Client: The target is an archaeal AraC effector-binding domain-containing protein, or possibly one domain of it: MITTEEQPSAAIREKVRHADIAAAIGRAYGELGEFMARRGLRMVGPPFVYYHSWTGDETDLECGFPVEEPFEGEGRIRPFTLPSVKVVTGVHVGPYHRLMETYSDMERWMRSQGYEPSGRMWERYLNEPGKVPDEKLMTEIFWEIR

The starting design is a 68-residue minibinder: GEREKFREYFKEMEREAEAISRRIEELEREAGDNEEDRENLRSEIFGLIKEYAARVMYFLYRFYNNLR

Computed backbone of the complex, before any changes:
Amino acid sequence: MITTEEQPSAAIREKVRHADIAAAIGRAYGELGEFMARRGLRMVGPPFVYYHSWTGDETDLECGFPVEEPFEGEGRIRPFTLPSVKVVTGVHVGPYHRLMETYSDMERWMRSQGYEPSGRMWERYLNEPGKVPDEKLMTEIFWEIR
Amino acid sequence: GEREKFREYFKEMEREAEAISRRIEELEREAGDNEEDRENLRSEIFGLIKEYAARVMYFLYRFYNNLR
């Protein structure tokens, strides 16, 4: 268990059905990329997708670019600070379709330790799909606890 | 230029996102009351979405490194 540090970002938040998550991500990063280039804002860390909630049929997600300092928003693009929160972290090694197994294992472990998982989490992709075999893909998971 | 490559990439990714949406809707229709089929649906959805997200994020990483 660690406590994360706040990270200012430029972000777009959208609540969508699960089937439309890829479309939401693509739209958000297309707009964010044009914005960052137009404003000359520097990306100071890896882009992220922050999941505010994940229900049975919808997710409230926020796609972001870390920036050095807060800025004035423009349309859908708003300042969003990744929060300073307690998280349990883990690294999934393997194909992305097996991520659910890792999430299930993490939830069981958290409960066995007395931690209560929240519905909020984010991921970092530590290597690129297509550049390594799927069995070597590494995904870092940050799962907020209450 | 580089901005045009950026726009062309995201036009292509929009088409891929539409295909992913259709695939997920098909999987949802194919899932019945079987618990194993519903679990497989969730796993497949994760695979499709996370691969898409990772590819987009790595493109952005390369794009911004090329602007430096």
């Amino acid at each position: 268990m660690i406590t994360t540090e706040e990270q200012p970002s430029a972000a777009i938040r959208e609540k969508v059905r699960h089937a439309d998550i890829a479309a939401a991500i693509g739209r958000a990063y297309g707009e964010l990329g044009e914005f960052m280039a137009r404003r000359g804002l520097r990306m100071v860390g890896p882009p992220f997708v922050y999941y505010h909630s994940w229900t049975g049929d919808e997710t409230d997600l926020e796609c972001g670019f870390p920036v050095e300092e807060p800025f004035e928003g423009e349309g859908r693009i708003r300042p969003f600070t990744l929060p300073s929160v307690k998280v349990v972290t883990g690294v999934h090694v393997g194909p992305y379709h097996r991520l659910m197994e890792t999430y299930s294992d993490m939830e069981r472990w958290m409960r066995s330790q007395g931690y209560e998982p929240s519905g909020r989490m984010w991921e970092r992709y530590l290597n690129e799909p297509g550049k390594v075999p799927d069995e070597k893909l590494m995904t870092e998971i940050f799962w907020e606890i209450r | 230029g580089e901005r045009e490559k950026f726009r062309e990439y995201f036009k292509e990714m929009e088409r891929e996102a539409e295909a992913i949406s259709r695939r997920i809707e098909e999987l949802e229709r194919e899932a019945g009351d079987n618990e194993e089929d519903r679990e497989n649906l969730r796993s497949e959805i994760f695979g499709l979405i996370k691969e898409y997200a990772a590819r987009v994020m790595y493109f952005l990483y390369r794009f911004y490194n090329n602007l430096r």

What is the site like?

Consultant: The binder lays two helices across it. Its first follows the target's helical stretch from Ala19 to Ala37. Its second reaches the target's Tyr96, Leu99 and Met100, the strand bearing Glu123 and Tyr125, and the loop beyond. Every structure and outcome here comes from prediction, with no binding measured.

Client: Is S21H/I24H predicted to improve on the starting design?

Consultant: No, it is roughly equal. On the binder's first helix, His21 keeps serine's hydrogen bonds to the target's Asp20 and Ala19 backbone. His24 still rests on target Ala19 and adds His18. Neither swap is kept.

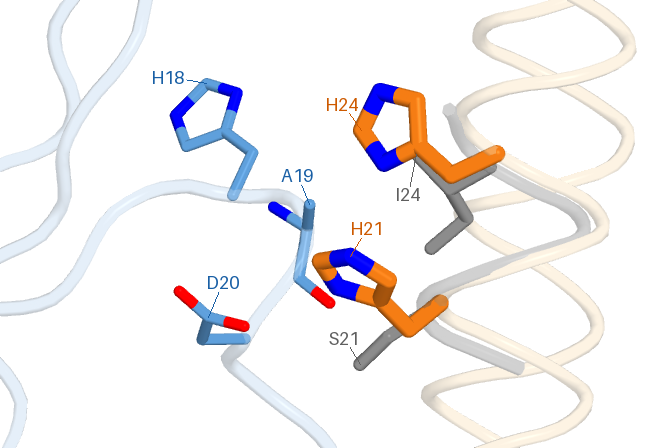
S21H/I24H beside target His18, Ala19 and Asp20, with old side chains gray, new ones orange and target residues blue. Here and below, any dashes link polar atoms that lie close in one sampled model; only those that persist from model to model count as bonds in the text.

Client: Does predicted binding rise after R7Y/K50L/Y52K?

Consultant: No, it falls sharply, and the binder cannot be placed reliably. The swaps remove the salt bridges from binder Arg7 to target Glu34 and from binder Lys50 to target Glu123. They also put a charge where binder Tyr52 covered target Ala22, Ile25 and Gly26. Any of these could be responsible.

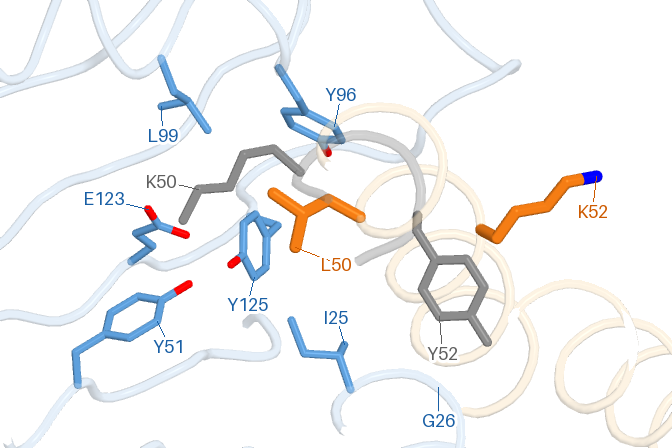
K50L and Y52K with target Ile25, Gly26, Tyr96, Leu99 and Glu123.

Client: Does A17V/Y58K leave modelled binding better or worse?

Consultant: Much worse, with no trustworthy placement. Binder Ala17 sat against target Ala22 and Ala23, where valine may be cramped. Tyr58, on the binder's second helix, hydrogen-bonded to the target backbone from Tyr125 to Asn127, and lisine-like flexibility is a poor substitute for a flat ring along a loop. The two effects cannot be separated.

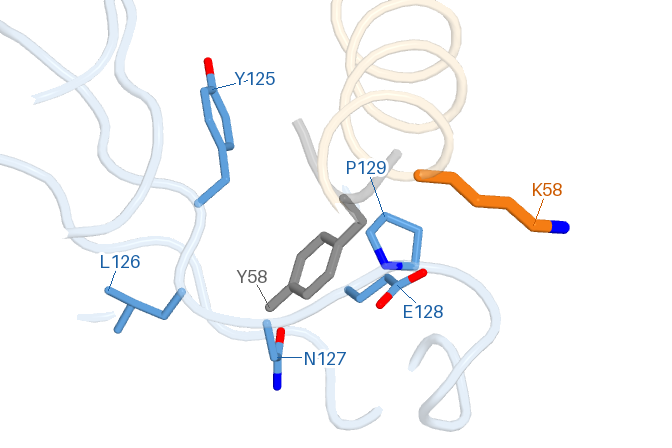
Y58K beside the target segment from Tyr125 to Pro129.

Client: Is predicted binding preserved, improved or reduced following F6I/A17T?

Consultant: Greatly reduced, and the binder's position is again uncertain. Binder Phe6 lay over target Gly30, Gly33 and Glu34; glycines leave a flat surface that suits a ring. Threonine, like valine, branches close to the backbone and may crowd binder position 17, though neither is tested alone.

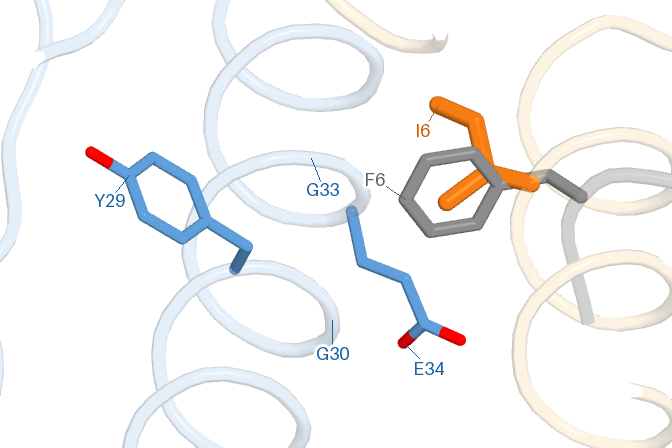
F6I with target Tyr29, Gly30, Gly33 and Glu34.

Client: Is E25P expected to beat the running best?

Consultant: No, it is a step backward. Binder Glu25 only grazed target Ala19, and proline makes no lasting contact. Proline lacks the backbone hydrogen a helix needs, so it probably disturbs the first helix. Further along, binder Arg7 stops resting against target Glu34.

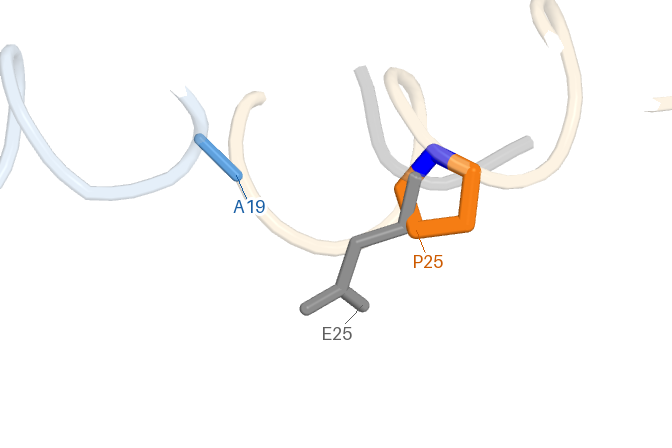
E25P near target Ala19.

Client: Does computed binding rise with G47M/Y52S?

Consultant: No, it falls steeply. On the binder's second helix, Met47 settles against target Tyr96 and His97, which glycine hardly reached. But Ser52 only brushes target Ala22, abandoning Ile25 and Gly26. Losing that ring is the likelier cause, although methionine could contribute.

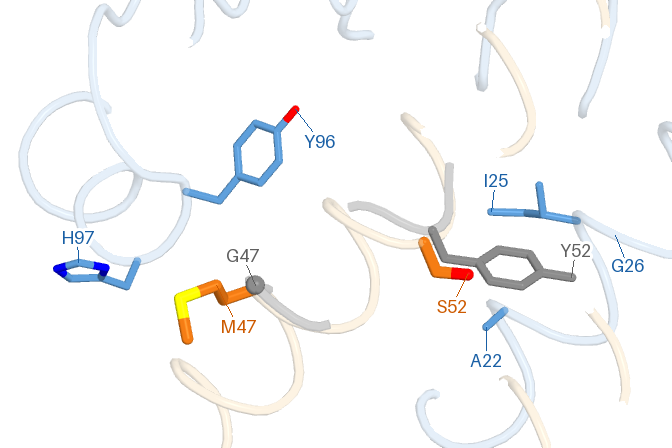
G47M/Y52S with target Ala22, Ile25, Gly26, Tyr96 and His97.

Client: Does E51R leave predicted binding better or worse?

Consultant: Better. Binder Arg51, in the second helix, keeps glutamate's contacts with target Tyr96 and Pro129 and adds a salt bridge to target Asp134. Reversing the charge near that acid plausibly explains the gain. This becomes the running best.

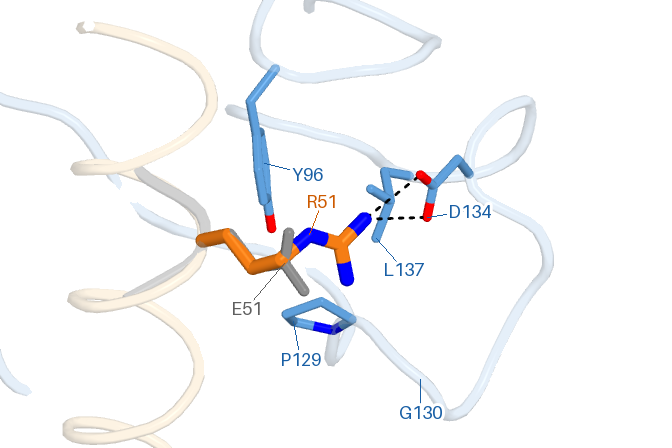
E51R with target Tyr96, Pro129 and Asp134.

Client: Is modelled binding preserved, improved or reduced following F6L/F10M/Y58W?

Consultant: Reduced. Binder Leu6 keeps only target Gly33, losing Gly30 and Glu34, while binder Met10 holds target Tyr29 and Gly30 but loses Gly26. Binder Trp58 retains backbone hydrogen bonds to target Tyr125 and Asn127, though not Leu126. Thinner coverage of the target's glycines may be the cost.

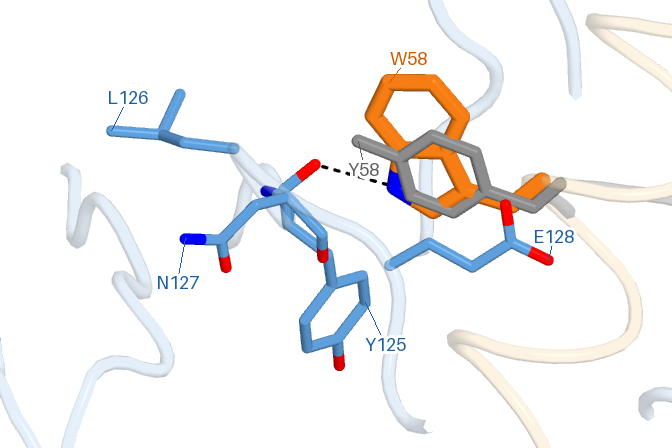
Y58W beside target Tyr125, Leu126, Asn127 and Glu128.

Client: Is Y58W/R68Q a predicted improvement on the running best?

Consultant: No, roughly equal, so it is set aside. Binder Trp58 makes the same hydrogen bonds as in the previous round. At the binder's tail, where arginine had no stable partner, Gln68 meets target Arg42 and hydrogen-bonds to the Met43 backbone. Tryptophan seems tolerated, which points toward the phenylalanine swaps for the previous decline.

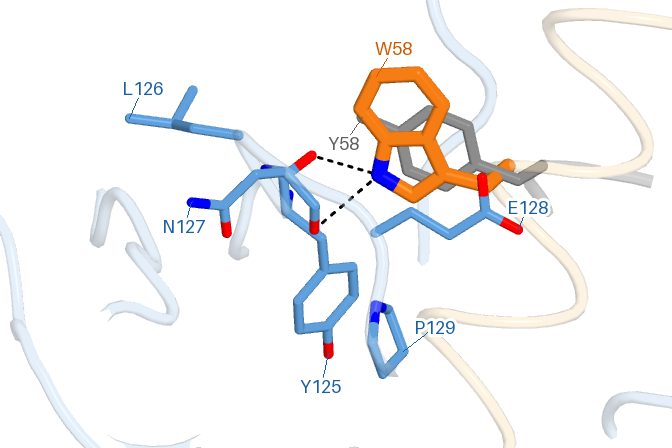
Y58W along the target segment from Tyr125 to Pro129.

Client: Does predicted binding rise after R3E/F10S?

Consultant: No, it drops a long way. Binder Arg3 only skimmed target Ala37 and Arg38 in the running best, and Glu3 holds no contact. Binder Phe10 covered target Gly26, Tyr29 and Gly30, whereas serine scarcely reaches Gly30. The uncovered patch probably matters more, but the charge reversal may also hurt.

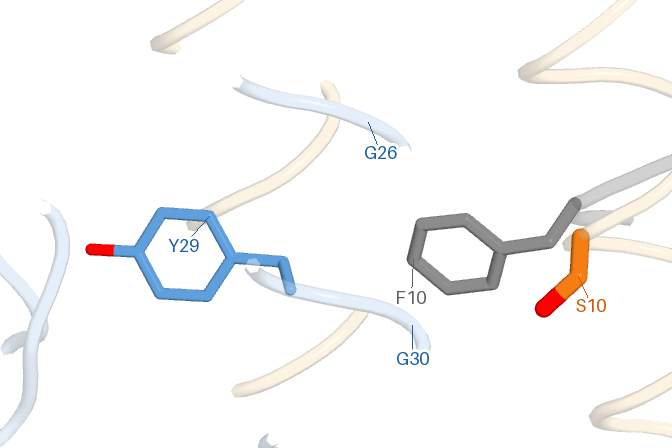
F10S with target Gly26, Tyr29 and Gly30.

Client: Does Y52F/Y61W leave computed binding better or worse?

Consultant: Neither; it looks about equal. Binder Phe52 covers target Ala22, Ile25 and Gly26 just as tyrosine did, suggesting the hydroxyl is dispensable. Binder Trp61, late in the second helix, extends from target Met43 to Gly45 and Pro46 without evident benefit. Neither is kept.

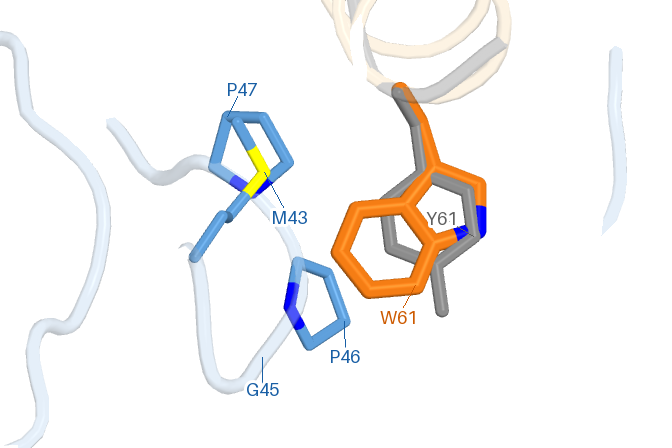
Y61W with target Met43, Gly45, Pro46 and Pro47.

Client: Is predicted binding preserved, improved or reduced following I49V/M57L/Y58W?

Consultant: Improved, and all three second-helix swaps carry forward. Binder Val49 keeps isoleucine's contact with target Ile21. Binder Leu57 sits among target Tyr29, Pro47, Phe48 and Tyr125, giving up methionine's reach to target Val49. Binder Trp58 again bonds to the target's Tyr125 and Asn127 backbone. Compact side chains may seat the helix better, since binder Ile45 now meets target His18 and Trp54, but no single swap can be credited.

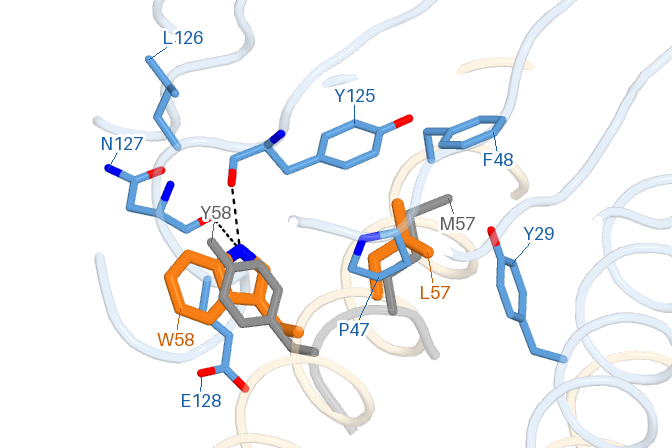
M57L and Y58W with target Tyr29, Pro47, Phe48, Tyr125 and Asn127.

Client: Is S21N/Y52M expected to improve on the running best?

Consultant: No, it is a large step backward. Binder Asn21 loses serine's hydrogen bond to the target's Ala19 backbone. Binder Met52 touches target Ala22 but leaves Ile25 and Gly26. This fits a need for a ring at 52, though the lost bond may share the blame.

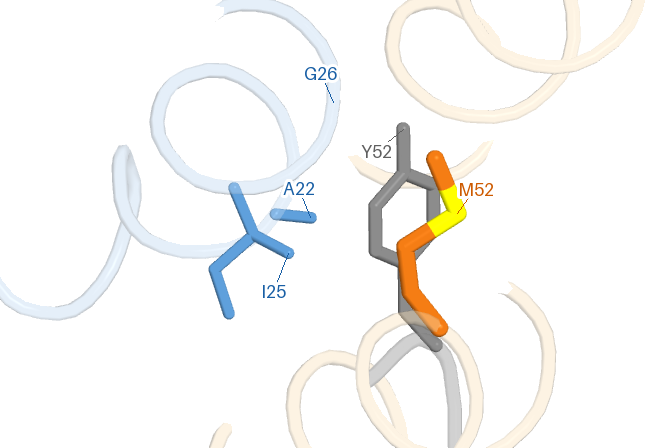
Y52M with target Ala22, Ile25 and Gly26.

Client: Does modelled binding rise with S21L/A53Y?

Consultant: No, it falls heavily, leaving no dependable picture of the complex. Binder Leu21 has no side-chain group to bond with the target's Ala19 backbone. Binder Ala53 sat against target Tyr125, where a whole tyrosine may not fit. Either could account for it.

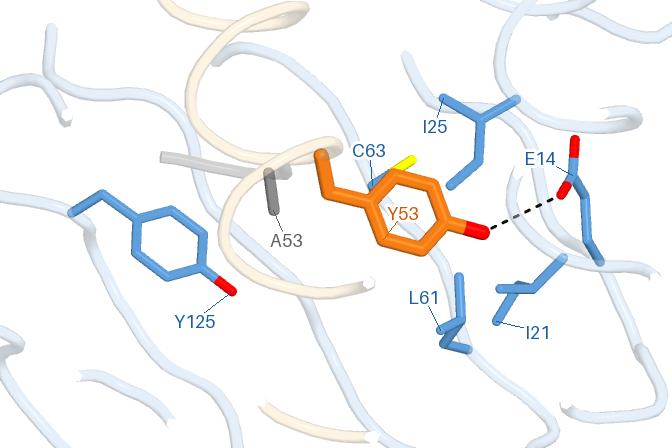
A53Y with target Ile21, Ile25, Leu61, Cys63 and Tyr125.

Client: Does K50Y leave predicted binding better or worse?

Consultant: Neither; it looks about equal, and lysine stays. Binder Tyr50 gives up the salt bridge to target Glu123 and the hydrogen bond to target Tyr51. Instead it hydrogen-bonds to target Glu123 and Tyr103, still nestling against Trp54, Tyr96 and Leu99. A long side chain with a polar tip apparently suffices, and the earlier leucine had no such tip.

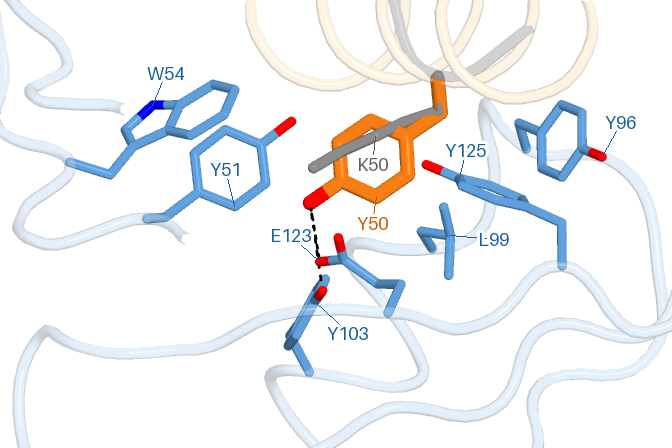
K50Y among target Tyr51, Trp54, Tyr96, Leu99, Tyr103 and Glu123.

Client: Is computed binding preserved, improved or reduced following F46I/R68Q?

Consultant: Improved, making this the running best. Binder Ile46, early in the second helix, keeps phenylalanine's contacts with target Trp54, Leu99 and Met100 but loses Tyr103. Binder Arg68 had come close to target Arg42; Gln68 removes that like-charge pairing, along with a hydrogen bond to the target's Met43 backbone. Less repulsion may help, but R68Q brought no gain in its earlier combination, so the credit is unresolved.

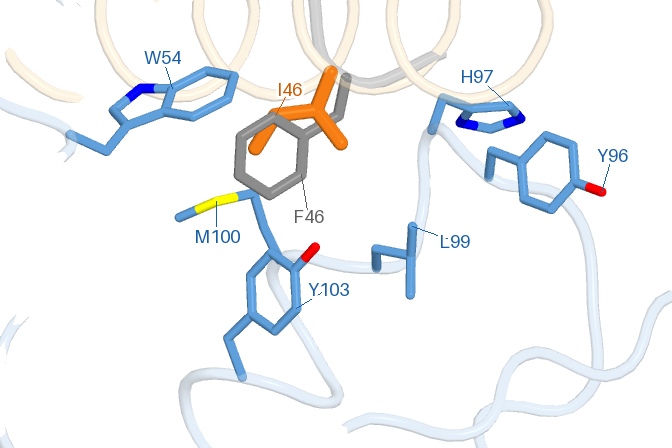
F46I with target Trp54, Leu99, Met100 and Tyr103.

Client: Is A53T predicted to be an improvement on the running best?

Consultant: No, roughly equal. Binder Thr53 fits against target Ile25 and Tyr125, which alanine only grazes in the running best. There seems to be room for a small addition but no reward, so alanine stays.

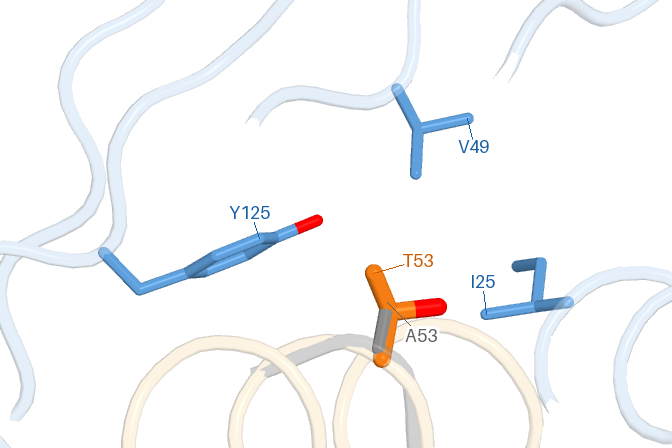
A53T with target Ile25, Val49 and Tyr125.

Client: Does predicted binding rise after A53T/Y61W?

Consultant: No, it stays flat. Binder Thr53 repeats its contacts, and binder Trp61 spreads over target Met43, Gly45, Pro46 and Pro47, where tyrosine had no consistent hold. Meanwhile binder Leu60 and Tyr64 lose target Phe65, so the gains may simply be offset. Neither swap is kept.

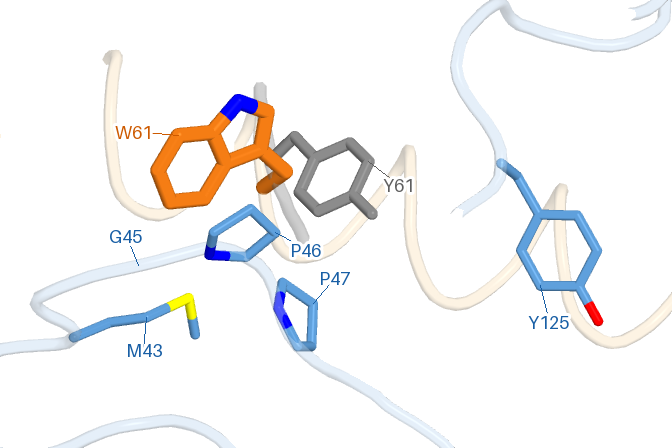
Y61W with target Met43, Gly45, Pro46, Pro47 and Tyr125.

Client: Does A53E/A54L leave modelled binding better or worse?

Consultant: Far worse. Binder Glu53 hydrogen-bonds to target Tyr51 and Tyr125, but brings a negative charge beside target Glu123. Binder Leu54 meets the same target Tyr96, Tyr125 and Pro129 as alanine, with more bulk. Binder Trp58 loses its bond to the target's Tyr125 backbone. Repulsion, crowding or both could be responsible.

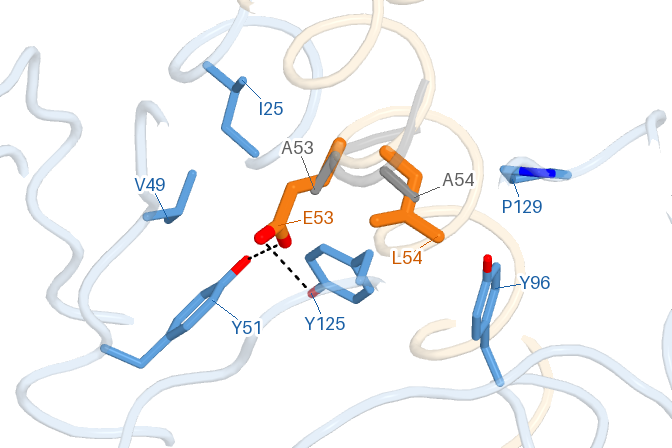
A53E/A54L with target Ile25, Tyr51, Tyr96, Tyr125 and Pro129.

Client: Which design comes out best overall?

Consultant: The one carrying F46I/I49V/E51R/M57L/Y58W/R68Q. It is predicted to bind far better than the start, with a confidently modelled interface: GEREKFREYFKEMEREAEAISRRIEELEREAGDNEEDRENLRSEIIGLVKRYAARVLWFLYRFYNNLQ

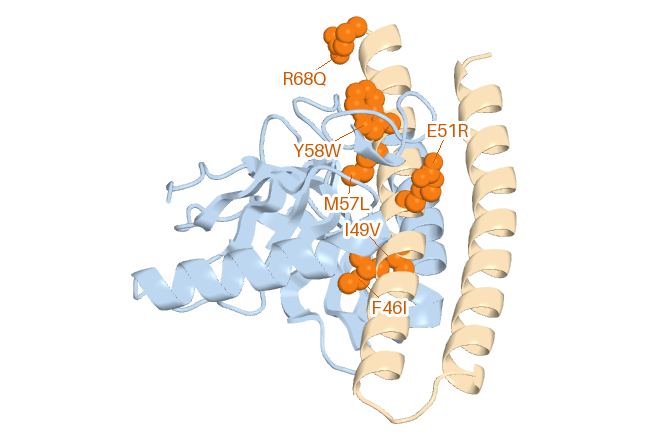
The final complex, with the target pale blue, the binder pale orange and side chains that differ from the start as orange spheres.

Client: What does this target want from a binder?

Consultant: The predictions favor aromatic rings at binder positions 6, 10 and 52, covering the target helix around Gly26, Gly30 and Gly33. Tyrosine or tryptophan at binder 58 suits the target backbone around Tyr125 and Asn127. Aliphatic side chains at binder 46, 49 and 57 suit the hydrophobic patches around target Leu99, Ile21 and Tyr29, respectively.

For polar contacts, they favor arginine at binder 51 facing target Asp134, the only gain traced to a single swap. Lysine or tyrosine at binder 50 pairs with target Glu123, and serine or histidine at binder 21 bonds to the target's Ala19 backbone. The best design also keeps binder Arg3 and Arg7 against target Glu34, and Arg62 against target Glu128.

They favor keeping binder 17, 53 and 54 small, although that evidence comes largely from combined swaps. They weigh against removing the rings, placing an acid near target Glu123 and putting proline inside the first helix. Extra contact alone, as with tryptophan at binder 61, brings no predicted gain.